User: What is the target, and where is the site?

Model: The target is precorrin-2 dehydrogenase from a Syntrophomonadaceae bacterium, possibly just one domain of it. The site is a mostly helical surface near the C-terminal end of the chain. All the structures and changes in binding discussed here come from computation, not experiment.

User: The binder is a nanobody, numbered sequentially along its chain rather than by an antibody scheme.

Target: MIIGGGQVALRKAENLLEYDADIIVVSPRAEKGIESLAQLEKIIWHPRNFALDDLANAFLVFIATDDNRINKQISQLCKEAGILVNAVDDPENCDFYVPSVIRRNSLVLAVSTEGKSPLYAQKLRRELENIVTEAHGKFVDLLGEQRGIIKEKITDINVRQEVFRSLVYSDILELLEAGEEEKARERIRECMSFWLD

Starting nanobody: QVQLQESGGGLVQAGGSLRLSCAASGQTSSIYVMGWFRQAPGKEREFVALIFLSSGYTYYADSVQGRFTISRDNAETTVYLQMNSLKPEDTAVYYCAAMKYFKGIRPRYFDYWGQGTQVTVSS

In silico complex, binder last:
């Protein structure tokens, strides 16, 4: 989610689109570039002021308004809600910096120094890129495919939790890292067939 | 390496009860699942019961459901098999087994095995 509609918000939206992020911009007025992206259905733009209910579905919040008082207020609300926040050009209200984000499909990692060292956060991000690989992103996608099936077919919460654990604490990721995708899928099928019978 | 040691086997009359124990030692923090298999003379090793050590979730073979109860003591990394209403068909060598990753209930999926303990149920 991006709060604000100026040039800073537009630049942020454009940068985030290269990560295939689902972007929501909340602002009463927006630059033509934001309006164009919304017309092309690349982003969602809510042409209104920010409201507390907007946080209900937010994963990450970028605060890009010109008003420091509003930025601080929204930052505090995000912290109380346990939502990661980046206040653009305000290190005091920043949990992470955009250059310090790693994306592997639906897996996102953010490195935050609370604005104390964006360069060190970027250095750590580069190091983590070698540990968190494309296989981790694929693993998340495969887990997500099973999640819908598990919720539909298994009603006992204790059983669901053990099924999710059995997939996460498996050798599936190791198989994916070795390039053995078919073996990884077979392992998933074996585990799922046990639980769904 | 993990070592598994069974105890509690013996001779019992039909309708009786026994309690088996399996103590794990060594690198026990790597164990995800512990369970029991049994092998009667001339038959293949068959699944009896398992327990997921973290959650305590249990699973039983149909032939023992309602008669056998698996339980755990995570402080000692020990599992127990309480066997009630024993039948002559329950006569077998009972093996403790452990698995690092859950793959299913086939014997080949279990990484560690005990030596076995004899259970004999007389008619």
């Amino acid at each position: 989610m991006i709060i604000g509609g100026g040039q800073v918000a537009l630049r942020k939206a454009e940068n985030l689109l290269e990560y295939d992020a689902d972007i929501i911009v909340v602002s009463p007025r927006a630059e033509k570039g934001i309006e164009s992206l919304a017309q092309l259905e690349k982003i969602i733009w809510h042409p209104r002021n920010f409201a507390l209910d907007d946080l209900a579905n937010a994963f990450l919040v970028f605060i890009a308004t010109d008003d420091n008082r509003i930025n601080k207020q929204i930052s505090q609300l995000c912290k109380e809600a346990g939502i990661l926040v980046n206040a653009v050009d305000d290190p005091e209200n920043c949990d992470f910096y955009v250059p310090s984000v790693i994306r592997r499909n639906s897996l996102v990692l953010a490195v935050s120094t609370e604005g104390k060292s964006p360069l060190y956060a970027q250095k750590l991000r580069r190091e983590l890129e070698n540990i968190v690989t494309e296989a981790h992103g694929k693993f998340v996608d495969l887990l997500g495919e099973q999640r819908g099936i598990i919720k539909e077919k298994i009603t006992d919460i204790n059983v669901r939790q053990e099924v999710f654990r059995s997939l996460v604490y498996s050798d599936i990721l190791e198989l994916l890292e070795a390039g053995e995708e078919e073996k990884a899928r077979e392992r998933i099928r074996e585990c799922m067939s046990f639980w769904l019978d | 390496q993990v070592q598994l040691q069974e105890s509690g086997g013996g001779l019992v009359q039909a309708g009786g009860s026994l309690r088996l124990s399996c103590a794990a030692s060594g690198q026990t923090s790597s164990i995800y699942v512990m369970g029991w298999f049994r092998q009667a003379p001339g038959k293949e090793r068959e699944f009896v019961a398992l327990i997921f050590l973290s959650s305590g979730y249990t699973y039983y073979a149909d032939s023992v459901q309602g008669r056998f109860t698996i339980s755990r003591d995570n402080a000692e990394t020990t599992v127990y098999l309480q066997m009630n209403s024993l039948k002559p068909e329950d006569t077998a060598v009972y093996y403790c087994a452990a698995m690092k990753y859950f793959k299913g209930i086939r014997p080949r999926y279990f990484d560690y095995w005990g030596q076995g303990t004899q259970v004999t149920v007389s008619s």

Which residues make up the site?

Model: The target contributes V159, E162, R165, S166, Y169, D171, R187, E190, C191, F194 and W195 from helices, and S170 from a loop. The starting nanobody cannot be placed on the target with confidence. Each design is compared with the parent, meaning the best design so far.

User: What does Y109E do in the nanobody's CDR3?

Model: It is predicted to be beneficial, and this design becomes the parent. The contacts don't explain the gain: the tyrosine has no reliable pose for comparison, and the glutamate makes no lasting contact with the target.

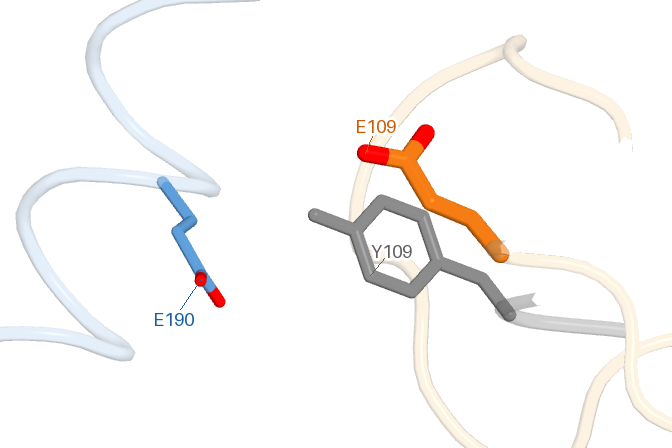
Y109E is shown with target E190, with the old side chain in gray, the new one in orange and the target's residues in blue. Here and below, any dashes link polar atoms that lie close in one sampled model; only those that persist from model to model count as bonds in the text.

User: What about Y32N+Y59H+F102E?

Model: Predicted binding is far weaker, so the parent stays. In the parent, Y32 of CDR1 hydrogen-bonds to target E162 and the backbone of S166, and lies against S166 and Y169. Y59 of CDR2 rests on target F194, and F102 of CDR3 on F194 and W195. The variant has no dependable pose. A charge beside those aromatic rings is plausibly costly, as is shortening residue 32, but the effects can't be separated.

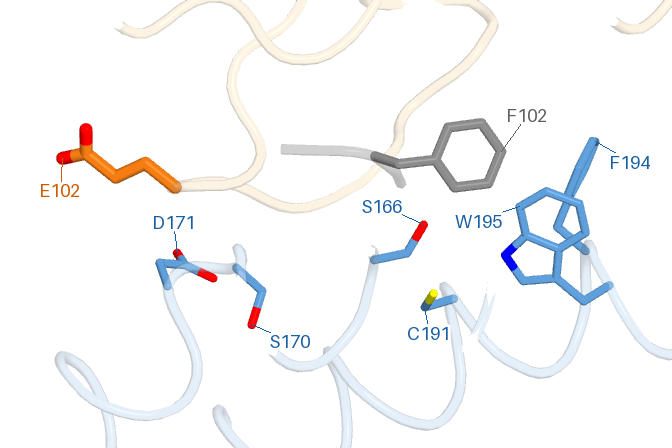
F102E is shown with target S166, S170, D171, C191, F194 and W195, with the variant laid onto the earlier design's pose.

User: And Y32R+K103N+I105V?

Model: This is expected to hurt badly and is not kept. Besides replacing the Y32 ring, it shortens two CDR3 side chains: K103, which lies against target R187, and I105, which touches target F194. Lost packing is a reasonable guess, though the variant's placement is too uncertain to show it.

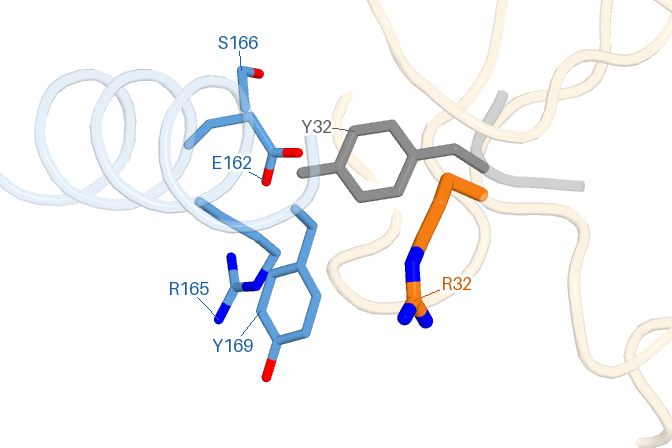
Y32R is shown with target E162, R165, S166 and Y169.

User: How does F102L fare alone?

Model: Predicted affinity is lower, and the parent keeps F102. Leucine is still hydrophobic, yet the model no longer settles on a pose. I infer that target F194 and W195 suit a broad, flat ring better than a smaller, branched side chain.

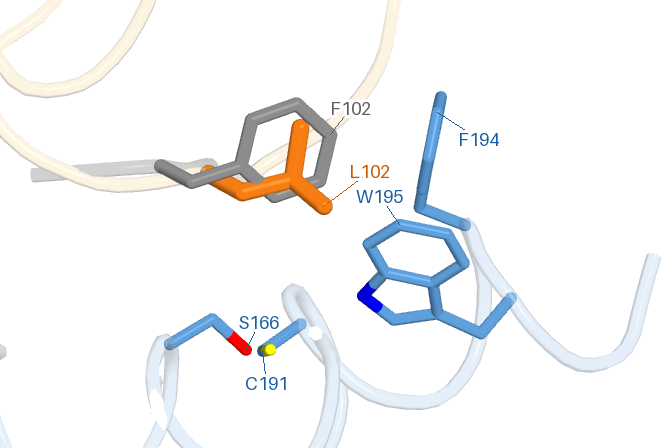
F102L is shown with target S166, C191, F194 and W195.

User: What happens with M99E+K103R+E109Y?

Model: The combination is predicted to be neutral, so the parent is unchanged. CDR3 residue 99 has no stable target contact in either form. R103 lies against target R187 as the lysine does, but brings like charges close together. The restored Y109 gains contact with target E190, while the binder's Y32 loses contact with target Y169, and its Y57 with target E162. These gains and losses may cancel.

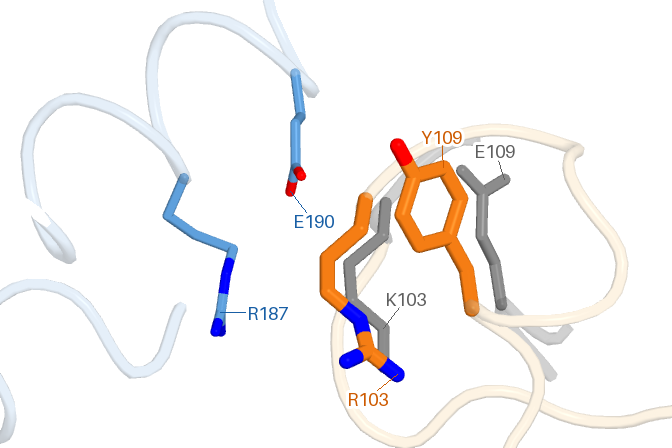
K103R and E109Y are shown with target R187 and E190.

User: In CDR2, what comes of F52S+S54F+S55A?

Model: The design is far inferior by the score and is dropped. The parent's F52 sits against target E162 and W195, while S54 hydrogen-bonds to target R165 and S55 to E162. The substitutions remove that ring and both of those hydroxyls, which probably explains why no convincing pose remains, though their individual shares are unknown.

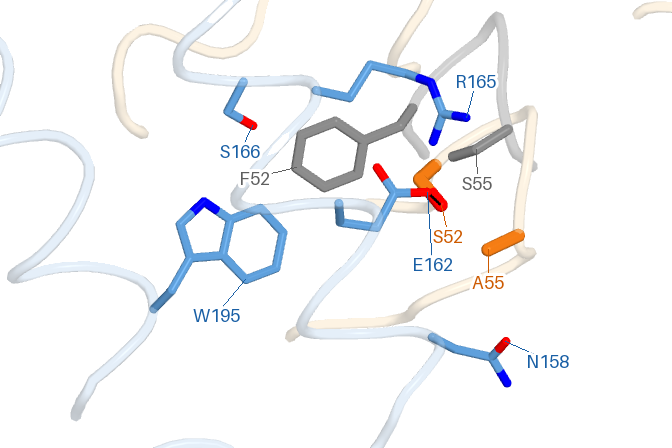
F52S and S55A are shown with target N158, E162, R165, S166 and W195.

User: What about Y32N+Y57E+K103E?

Model: It is predicted to be strongly deleterious, and the parent stands. The parent's Y57, in CDR2, covers target V159, E162 and W195, so a glutamate there would trade a ring for a negative charge near E162. E103 could in principle attract target R187, but the design also gives up the Y32 ring. With no trustworthy pose, these explanations remain guesses.

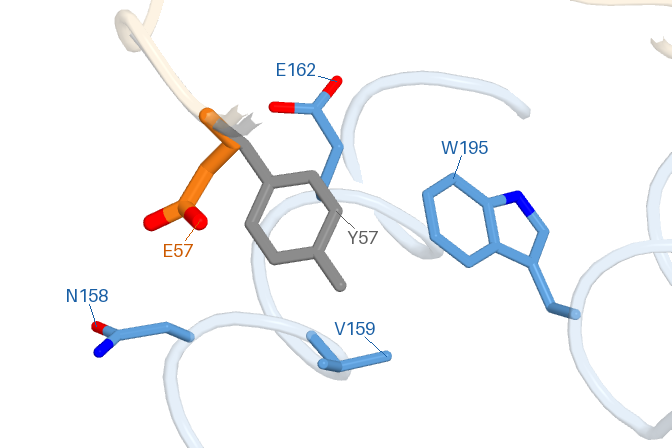
Y57E is shown with target N158, V159, E162 and W195, with the variant laid onto the earlier design's pose.

User: And K103P by itself?

Model: Predicted binding is weaker, so it is not carried forward. The lysine reaches along target R187, whereas the proline variant can't be placed reliably. Proline is short and restricts the backbone, so it may lose packing or disturb the CDR3 loop.

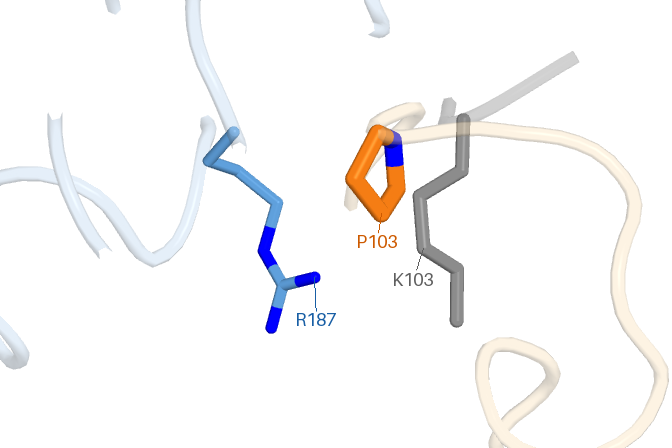
K103P is shown with target R187.

User: What does S55H do?

Model: It is expected to hurt, and S55 stays. The serine hydrogen-bonds to target E162, and with histidine the pose becomes uncertain. Histidine can also donate a hydrogen bond, so its greater bulk or different geometry is the likelier problem.

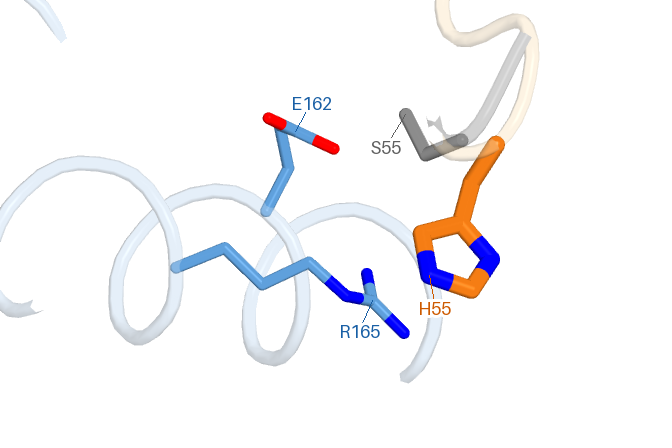
S55H is shown with target E162 and R165.

User: How about F102I?

Model: Predicted affinity is much lower, a larger drop than with leucine, and the parent is retained. Again no clear pose emerges. Neither aliphatic side chain substitutes for the ring against target F194 and W195, and isoleucine's branch next to the backbone may make it the poorer fit.

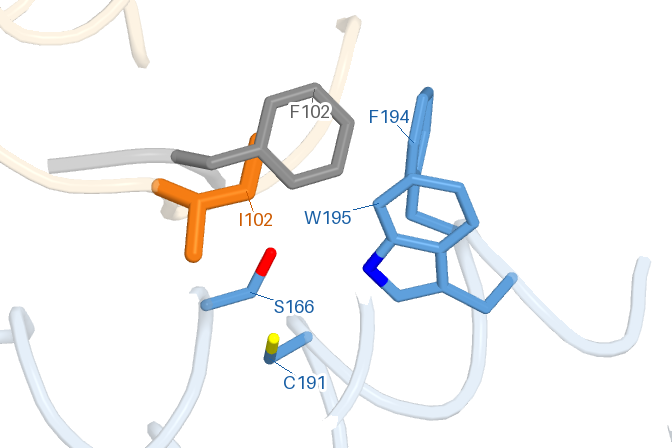
F102I is shown with target S166, C191, F194 and W195.

User: And K103I?

Model: This design is superior by the score and becomes the parent. I103 keeps the contact with target R187 and adds one with E190. It probably fits against the hydrocarbon parts of those side chains without putting a positive charge beside the arginine. Removing the charge is apparently not sufficient, given the result with proline.

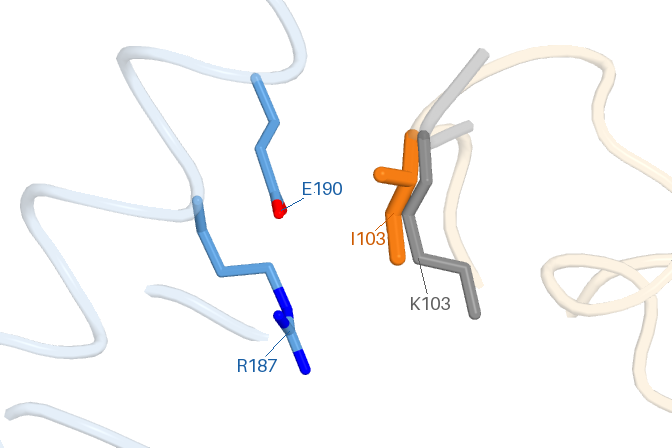
K103I is shown with target R187 and E190.

User: What does R108K change?

Model: It is predicted to be neutral and is not adopted. This CDR3 position stays positively charged, and neither side chain engages the target consistently.

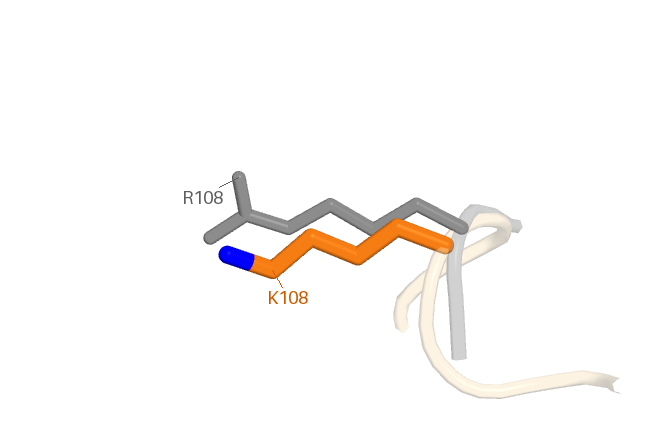
R108K is shown with no target residue near enough to draw.

User: What about V33G+M99Q+R108K?

Model: Predicted binding is stronger, and all three pass into the new parent. Neither residue 33 in CDR1 nor residues 99 and 108 in CDR3 hold a target contact before or after. Elsewhere, the binder's Y32 loses its hydrogen bond to target E162, and its Y57 loses contact with target V159, so the contacts don't account for the gain. R108K is neutral alone, which suggests that the other substitutions matter, perhaps through loop shape.

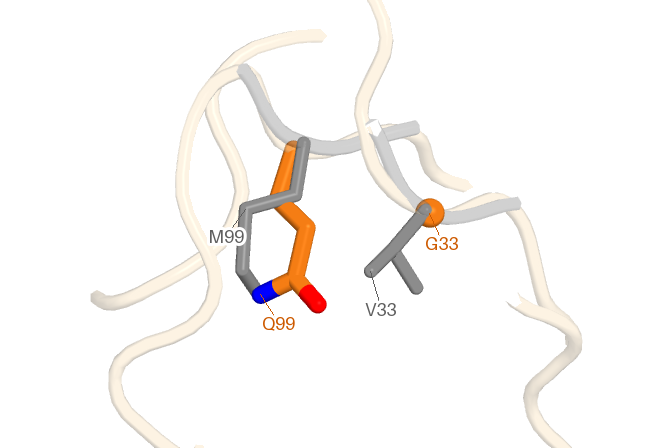
V33G and M99Q are shown with no target residue near enough to draw.

User: How does Y59H+R106S+E109W compare?

Model: It is expected to help, and it takes over as the parent. H59 rests on target F194 just as the tyrosine does. In CDR3, S106 gives up the salt bridge between R106 and target E190. W109, unlike the glutamate, lies against target R187 and E190, and the binder's I103 now also reaches target C191. The added packing may outweigh the lost salt bridge, but no substitution can be credited alone.

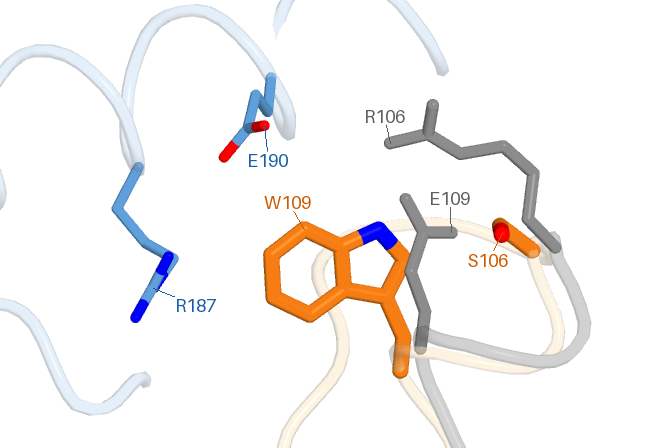
E109W and R106S are shown with target R187 and E190.

User: And Y57F+I103P+W109Y?

Model: The set is predicted to be deleterious, so the parent stays. F57 keeps the tyrosine's contacts with target E162 and W195. P103 still touches target R187 and gains a backbone-to-backbone hydrogen bond with C191, but loses isoleucine's packing against E190 and C191. Y109 touches and hydrogen-bonds to target E190, but lacks tryptophan's contact with R187. The new hydrogen bonds seem not to repay the lost packing, although the individual effects are unresolved.

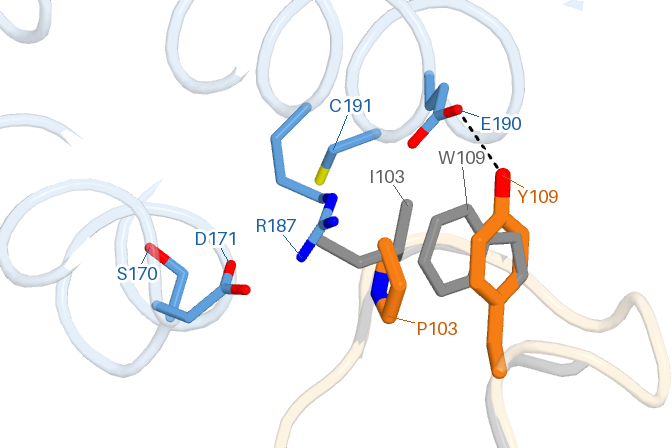
I103P and W109Y are shown with target S170, D171, R187, E190 and C191.

User: Which design is best overall?

Model: It is the one carrying V33G+Y59H+M99Q+K103I+R106S+R108K+Y109W relative to the start. Its predicted binding is far stronger than the starting nanobody's, and its interface is modelled with confidence.

Final nanobody: QVQLQESGGGLVQAGGSLRLSCAASGQTSSIYGMGWFRQAPGKEREFVALIFLSSGYTHYADSVQGRFTISRDNAETTVYLQMNSLKPEDTAVYYCAAQKYFIGISPKWFDYWGQGTQVTVSS

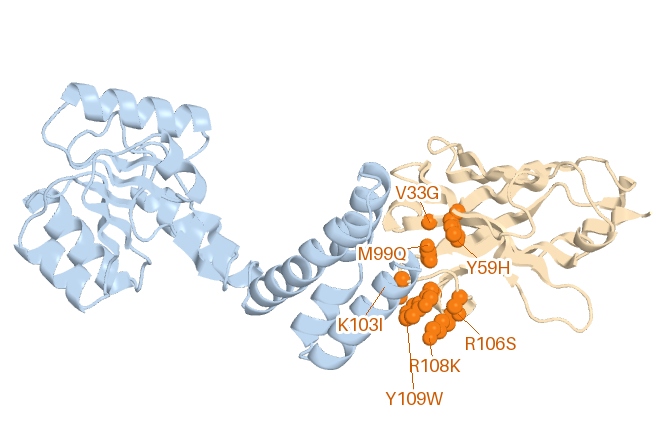
The whole final complex is shown with the target in pale blue, the binder in pale orange and the side chains that differ from the start as orange spheres.

User: What does this target want from a binder?

Model: The predictions favor rings and hydrophobic side chains around target F194 and W195. The binder's F102 touches both, along with S166, and has the clearest case for staying aromatic. Its F52 and Y57 lie against target W195 and E162, and its H59 and I105 against F194.

At target E162 and R165, they favor small hydrogen-bonding side chains, supplied by the binder's S55 and S54 respectively. The binder's Y32 lies against target R165 and Y169 and hydrogen-bonds to the S166 backbone, while its Y101 covers target S170 and D171. Around target R187, E190 and C191, they favor uncharged bulk: isoleucine at binder position 103 and, less certainly, tryptophan at 109.

On their own, the substitutions to avoid are leucine or isoleucine at binder position 102, histidine at 55 and proline at 103. Replacing the binder's Y32, F52 or S54, or putting a charge at 57 or 102, also looks unfavorable, though that evidence comes only from combined substitutions.